Reviewing a minibinder for Vibrio YggL

The surface this binder covers on YggL, a 50S ribosome-binding protein from Vibrio, runs from an aromatic patch between a helix and the sheet, across exposed strands, to loops bearing basic and aromatic side chains. The binder, 68 residues long, lays two helices over it.

Target sequence: MKNQKSKRVRKKLFLDEFAKFGVQVKFQFDYEDAQDSELFFDDFFTFLGDQDLTFYGGHSKNDFSAVVLSQGRYTSITDKERTEIENWLNTHKLCSDVVVSEVVDLKNII

Starting binder sequence: SQAELIRYIYNYRMRKATKYLSQLQADLAEAEKGDPDDAAELAFEVELTQILMENAKAQFEQNLADLQ

In silico complex, binder last:
Amino acid sequence: MKNQKSKRVRKKLFLDEFAKFGVQVKFQFDYEDAQDSELFFDDFFTFLGDQDLTFYGGHSKNDFSAVVLSQGRYTSITDKERTEIENWLNTHKLCSDVVVSEVVDLKNII
Amino acid sequence: SQAELIRYIYNYRMRKATKYLSQLQADLAEAEKGDPDDAAELAFEVELTQILMENAKAQFEQNLADLQ
Repeated sequence: MKNQKSKRVRKKLFLDEFAKFGVQVKFQFDYEDAQDSELFFDDFFTFLGDQDLTFYGGHSKNDFSAVVLSQGRYTSITDKERTEIENWLNTHKLCSDVVVSEVVDLKNII
Repeated sequence: SQAELIRYIYNYRMRKATKYLSQLQADLAEAEKGDPDDAAELAFEVELTQILMENAKAQFEQNLADLQ
């Protein structure tokens, strides 16, 4: 077992309880065929919110790209939640080329 | 239009993020009075949220520019 660093060091280095994990989410959205693009994204936002998840990112032309993370203190997205995001997106005909990353430490991708 | 969708998503996210950041900053100010462990965690959450908001803003500006 490795020695645990002090709380002050862990805070400074964003370790353990001061680490936040997230996933990168990308997909193509078929804006051309969508009757109500805002409705799809409202449903997506509701799906994330029901899991206490949030995102930072947005849409460009036909691509959506964001980091998804848990909205809460001392909490991080889980592998189960990662899989649920991927599955939810894959059930939608307007979404294609869905890529959901492994769960990663946010300090490594911000 | 595509631009309207890009703005819709960005405005939605940033309204919620701004409200969350304001609550975190208020909680941090309170924790600094006598709960240093809580203050340390809240300071981390404030910094992380600010970084994520700045990155989202940059992406949004690039996304609009790319439509041109």

All structures and changes in binding described here come from computation, and none has been measured. Each step makes replacements in the current lead, the best binder so far, and is judged against it.

The first step puts leucine in place of Ile9 and alanine in place of Glu41. Model output for the pair indicates impaired binding. On the binder's first helix, Leu9 stays against target Phe41, Phe45 and His59 but trades Phe55 for Gly58 and Phe64. On the second helix, Ala41 still touches target Tyr74 but cannot keep the salt bridge to Arg73. Either the altered fit or the lost charge could be responsible.

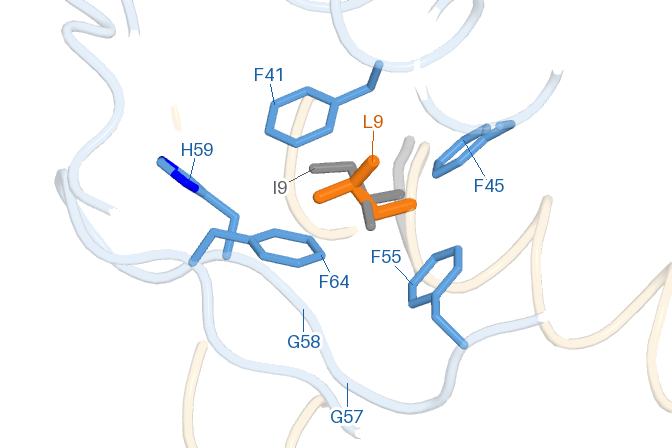
Leucine (orange) in place of Ile9 (gray), with target residues including Phe41, Phe45 and Phe55 in blue. In every panel, a dashed line is a polar contact in that particular model; only those that persist from model to model count as bonds in the text.

Scoring glutamate in place of Gln2 with lysine in place of Tyr8 suggests far poorer binding. In the starting design, Gln2 rests on target Tyr31 and hydrogen bonds to the backbone of target Lys61, while Tyr8 lies against target Glu38 and Asp42, hydrogen bonding to the latter. Lysine might seem suited to those acids, but the variant cannot be placed reliably on the target, so there are no new contacts to explain the loss.

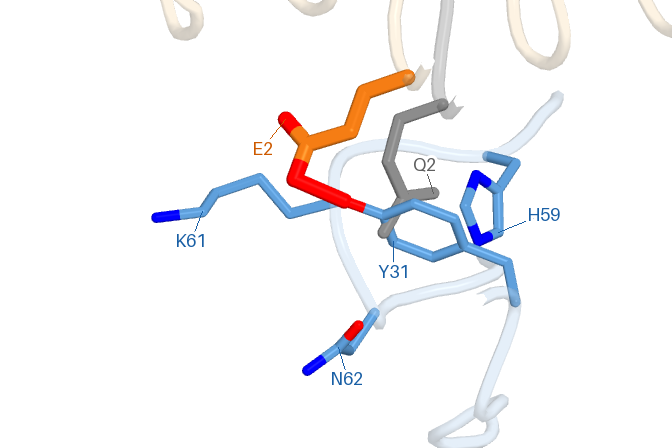
Glutamate in place of Gln2, with target Tyr31, His59 and Lys61.

If you put phenylalanine in place of Ile9 and lysine in place of Glu41, predicted binding goes down. Phe9 meets the same target residues as isoleucine, but binder Leu5 loses target Phe41 and binder Tyr12 loses target Phe55, as though the ring crowds its neighbours. Lys41 gives up the salt bridge to target Arg73 and hydrogen bonds to the backbone of target Phe18. The two effects cannot be separated.

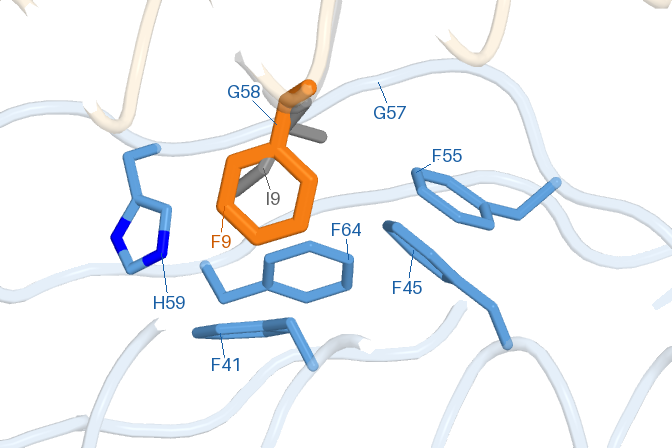
Phenylalanine in place of Ile9, with target Phe41, Phe45, Phe55 and His59.

With tyrosine in place of Ser1 and methionine in place of Gln2, the binder is predicted to underperform the current lead. At the amino terminus, Tyr1 lies against target Tyr31 and hydrogen bonds to Ser37, and Met2 touches target Tyr31 and His59. The backbone hydrogen bond from Ser1 to target Tyr31 disappears, as does the hold of Gln2 on target Lys61, and the new contacts apparently do not compensate.

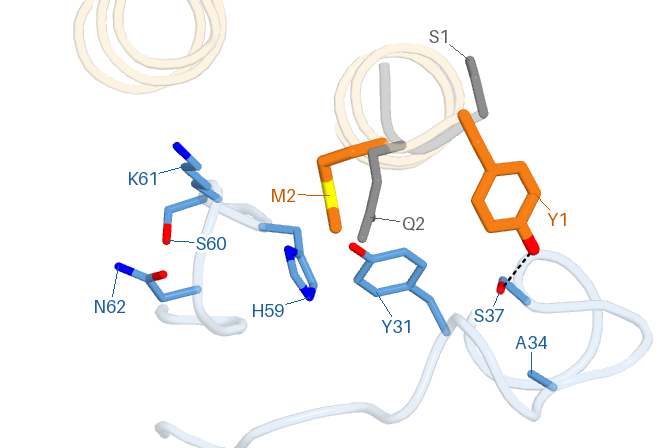
Tyrosine in place of Ser1 and methionine in place of Gln2, with target Tyr31, Ser37 and Lys61.

Model output for leucine in place of Gln2 indicates improved binding. Leu2 keeps contact with target Tyr31 and Lys61, losing the hydrogen bond to the Lys61 backbone but making one from its own backbone to Tyr31. A nonpolar side chain plausibly suits this spot between an aromatic ring and a lysine's hydrocarbon stem. This design becomes the current lead.

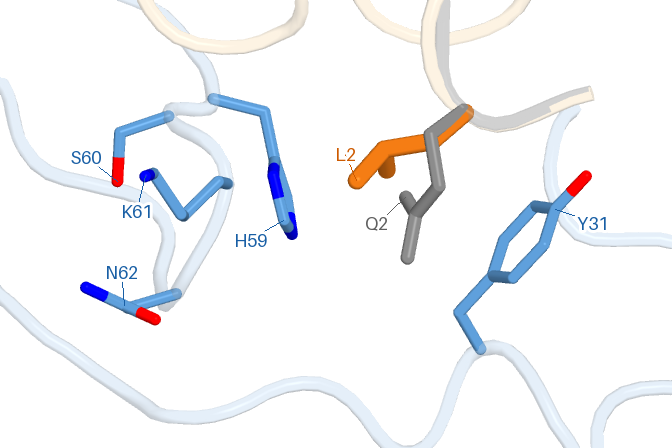
Leucine in place of Gln2, with target Tyr31 and Lys61.

Scoring phenylalanine in place of Tyr20 with isoleucine in place of Leu52 suggests essentially unchanged binding. Lacking the hydroxyl, Phe20 loses both the hydrogen bond and the contact with target Gln71. Ile52, on the second helix, keeps target Tyr56 but no longer reaches Leu69. The binder shifts and its Glu41 pairs with target Lys11, which may offset the losses. Neither replacement is kept.

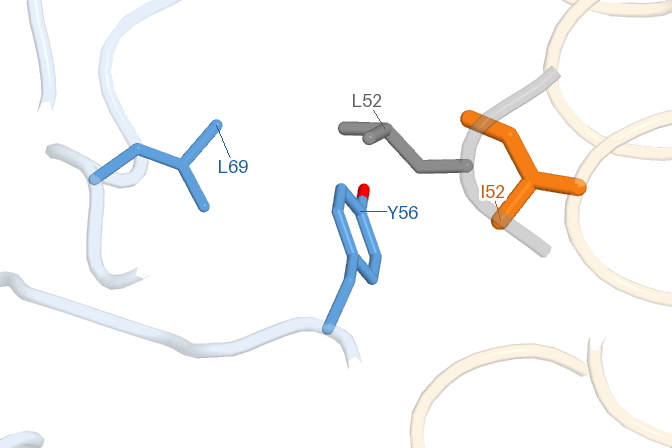
Isoleucine in place of Leu52, with target Tyr56 and Leu69.

If you put histidine in place of Tyr12 and tyrosine in place of Glu41, computed binding goes up. Before this step, Glu41 sits near target Glu17, a like charge, and no longer pairs with Arg73. Tyr41 removes that likely repulsion, lies against target Phe18, Arg73 and Tyr74, and hydrogen bonds to the Tyr74 backbone. Binder Asp27 also gains a salt bridge to target Arg73. The smaller His12 keeps target Phe45 but loses Phe55 in this model. Both replacements are carried forward.

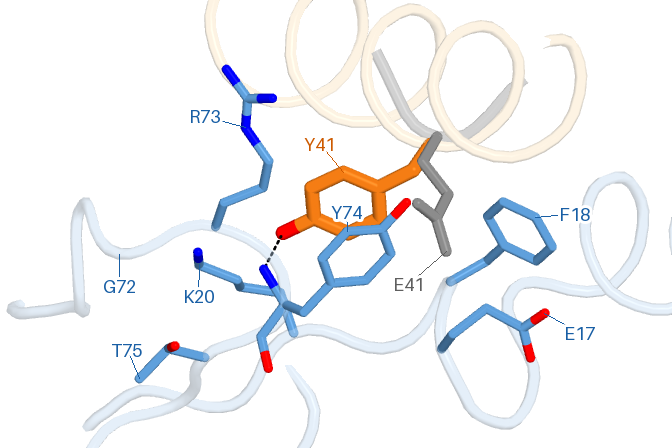
Tyrosine in place of Glu41, with target Glu17, Phe18, Arg73 and Tyr74.

With serine in place of Arg13 and glutamate in place of Gln23, the binder is predicted to outbind the current lead. Arg13 simply rests on target Phe55, whereas Ser13 also hydrogen bonds to that strand residue's backbone. Gln23 has no lasting partner, but Glu23 forms a salt bridge with target Arg73, a helical turn from binder Asp27. Either new interaction could account for the gain, and both replacements join the lead.

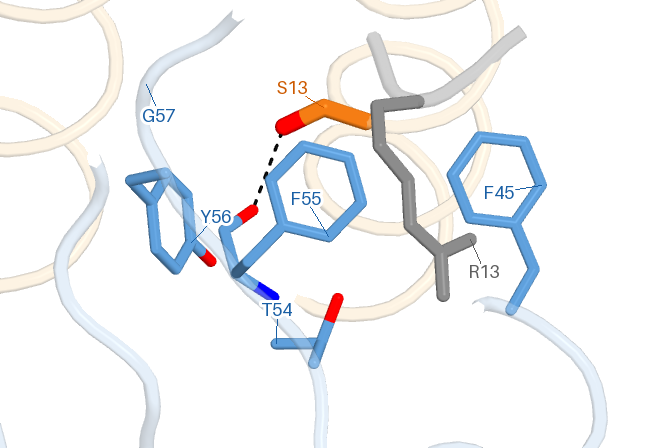
Serine in place of Arg13, with target Thr54, Phe55 and Tyr56.

Model output for tryptophan in place of Asp27 indicates largely unaltered binding. The salt bridge to target Arg73 gives way to packing against the same arginine, and binder Tyr41 loses its hydrogen bond to the target Tyr74 backbone. Aromatic rings often sit well on arginine, so this may be an even trade, especially with binder Glu23 still present. Asp27 stays.

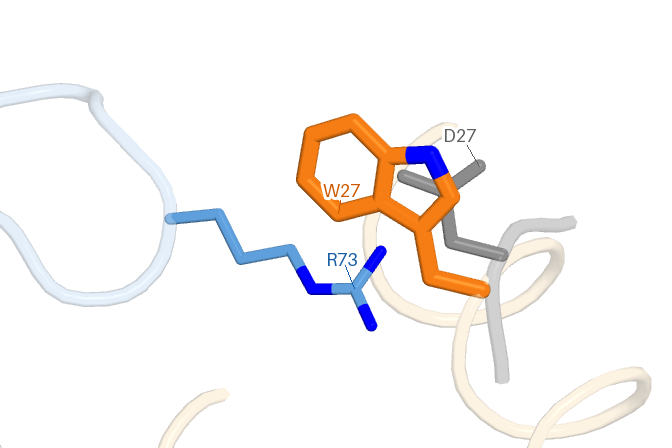
Tryptophan in place of Asp27, with target Arg73.

Scoring lysine in place of Ala17 suggests poorer binding. Alanine sits against target Tyr56. Lysine keeps that contact and adds hydrogen bonds to target Thr54 and the Phe55 backbone. Earlier in the helix, however, binder Ile6, Tyr8 and Ile9 lose target Ser60, Phe45 and His59, respectively. The long side chain may unseat the helix, and stripping water from its charge could cost more than the new bonds return.

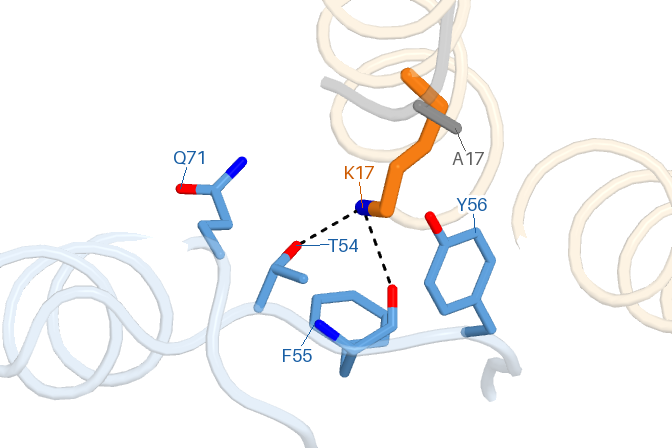
Lysine in place of Ala17, with target Thr54, Phe55 and Tyr56.

If you put glutamine back in place of Leu2 and tyrosine in place of Phe44, modelled binding stays about level. Gln2 recovers its hydrogen bond to the target Lys61 backbone while retaining the one to Tyr31. Tyr44, on the second helix, stays on target Phe14 and exchanges Lys20 for Lys107. Leucine's earlier advantage may depend on context or be masked by the second replacement. The lead is unchanged.

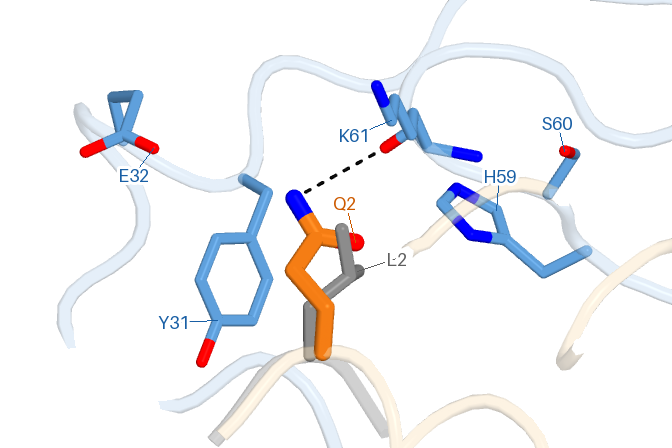
Glutamine in place of Leu2, with target Tyr31 and Lys61.

With tyrosine back in place of His12, the binder is predicted to match the current lead. Both rings now touch target Phe45 and Phe55, although with tyrosine here, binder Tyr8 loses target Phe45. Because this reversal stands alone, it suggests that the earlier joint gain owes more to Tyr41 than to His12. The lead keeps histidine.

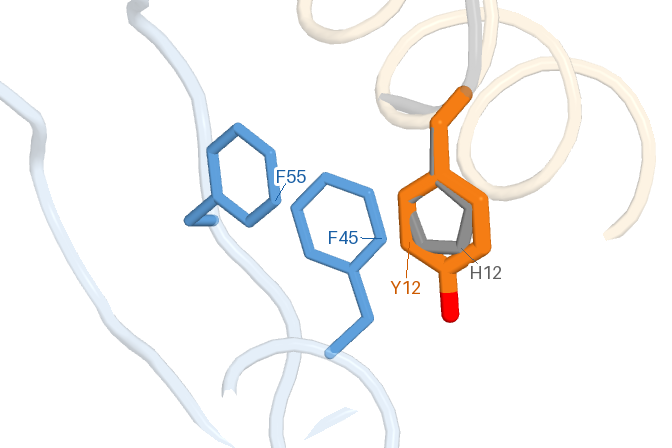
Tyrosine in place of His12, with target Phe45 and Phe55.

Model output for lysine in place of Tyr8 and leucine in place of Tyr20 indicates little change in binding. Lys8 loses target Phe45 but stays on Glu38 and forms a salt bridge with Asp42, while Leu20 only grazes target Tyr56 and Gln71. Lysine is thus tolerated here, so the large loss in the second step may reflect binder Glu2, that particular pairing or the different background. Neither replacement is adopted.

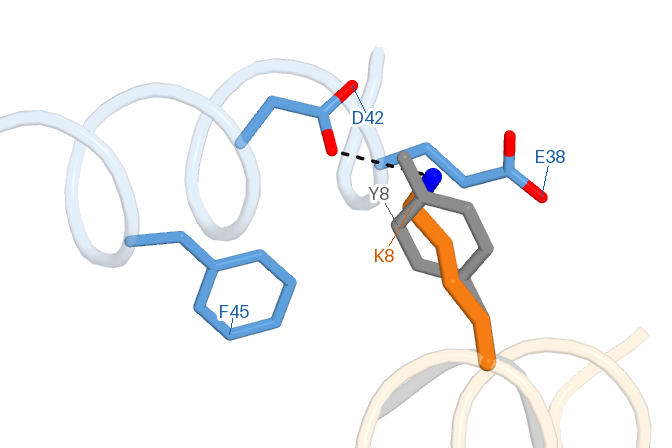
Lysine in place of Tyr8, with target Glu38, Asp42 and Phe45.

Scoring lysine in place of Asp38 suggests much the same binding. The aspartate, early in the second helix, hydrogen bonds to target Tyr74, which lysine hardly reaches. That bond probably contributes little, as is common where water can substitute. Asp38 remains.

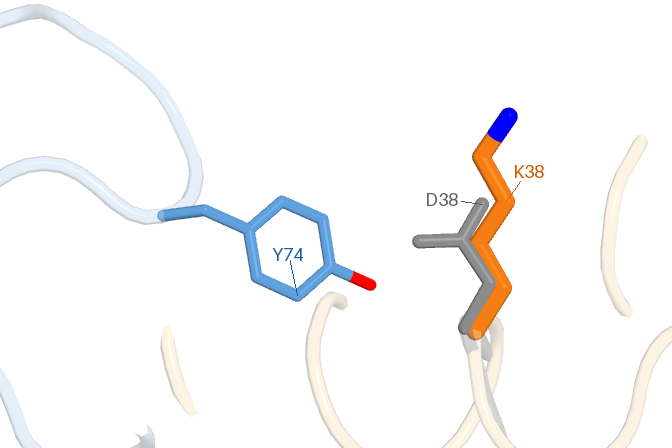
Lysine in place of Asp38, with target Tyr74.

If you put tyrosine in place of Phe44 and alanine in place of Gln59, predicted binding stays put. Tyr44 retains only target Phe14. Ala59 gives up glutamine's contact with target Gly57 and its hydrogen bond to the Ser65 backbone, and binder Leu48 leaves target Leu106 and Ile110. The contacts do not explain why these losses cost so little. The lead stands.

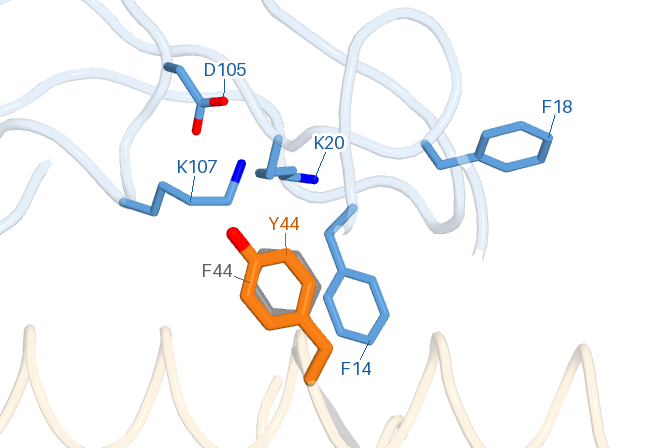
Tyrosine in place of Phe44, with target Phe14, Lys20 and Lys107.

With glutamine in place of Ile9 and glutamate in place of Leu24, the binder is expected to underperform the current lead. Gln9 hydrogen bonds to target His59 but loses Phe45 and Phe55, and the binder's first two residues lose their backbone hydrogen bonds to target Tyr31. Binder residue 24 only brushes target Arg73 either way. A polar amide in the aromatic patch is the likelier cause, though it is not tested alone.

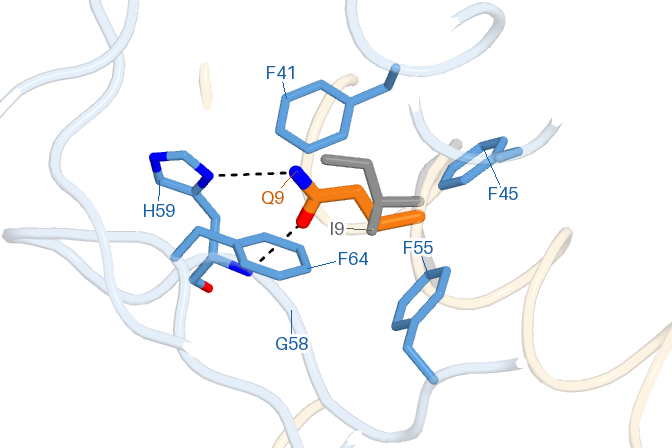
Glutamine in place of Ile9, with target Phe41, Phe45, Phe55 and His59.

Model output for phenylalanine in place of Gln59 indicates roughly unaltered binding. The ring lies over target Gly57 and Gly58, where the lack of side chains leaves the strand open, but cannot hydrogen bond to the Ser65 backbone. Packing may make up for the lost bond. Gln59 is retained.

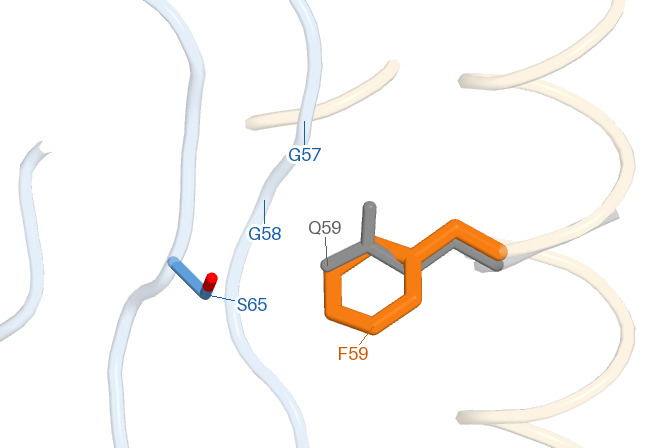
Phenylalanine in place of Gln59, with target Gly57, Gly58 and Ser65.

Scoring isoleucine in place of Leu24 suggests unchanged binding. Leucine makes only a glancing contact with target Arg73 and isoleucine has no consistent partner, so this first-helix position seems peripheral. Leu24 stays.

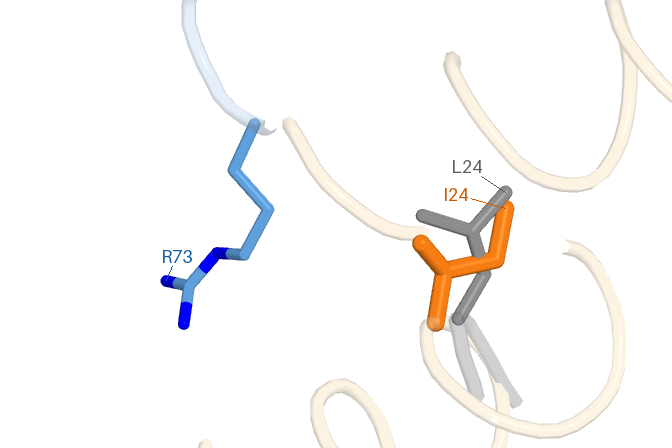
Isoleucine in place of Leu24, with target Arg73.

The best design overall carries Leu2, His12, Ser13, Glu23 and Tyr41. It is predicted to bind far better than the starting design, and its interface is modelled with confidence.

Final binder sequence: SLAELIRYIYNHSMRKATKYLSELQADLAEAEKGDPDDAAYLAFEVELTQILMENAKAQFEQNLADLQ

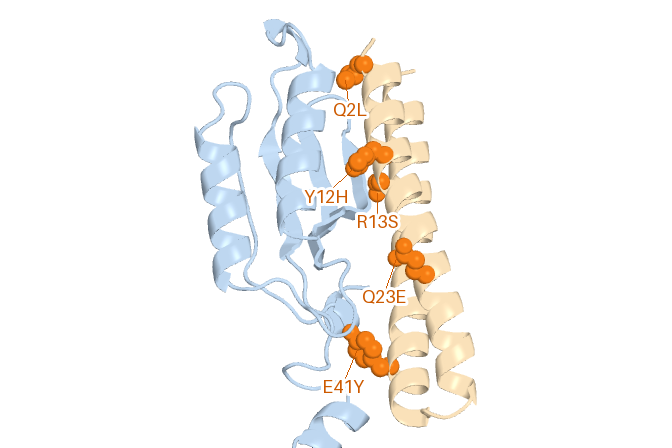
The final complex, with the target pale blue, the binder pale orange and side chains that differ from the start as orange spheres.

The predictions favor a first helix seated closely on the target's aromatic patch, with binder Ile9 against target Phe41, Phe45, Phe55 and His59. Leucine, phenylalanine and glutamine there all fare worse, though always alongside another replacement. Nearby, they favor leucine at binder position 2, with glutamine workable in one pairing, either histidine or tyrosine at 12, and small residues facing the strand: alanine at 17 and serine at 13, the latter tested only together with Glu23.

At the target's loops, the predictions favor tyrosine at binder position 41 against target Tyr74, and acids at binder positions 23 and 27 toward target Arg73, with tryptophan an equal alternative at 27. Binder Phe44, Leu48 and Leu52 supply nonpolar contact along the second helix, while positions 24, 38 and 59 appear tolerant. The predictions argue against lysine at 17, disturbing Ile9, combining Tyr1 with Met2 and, above all, combining Glu2 with Lys8. Added hydrogen bonds appear to be a poor bargain when the first helix gives up its packing to make them.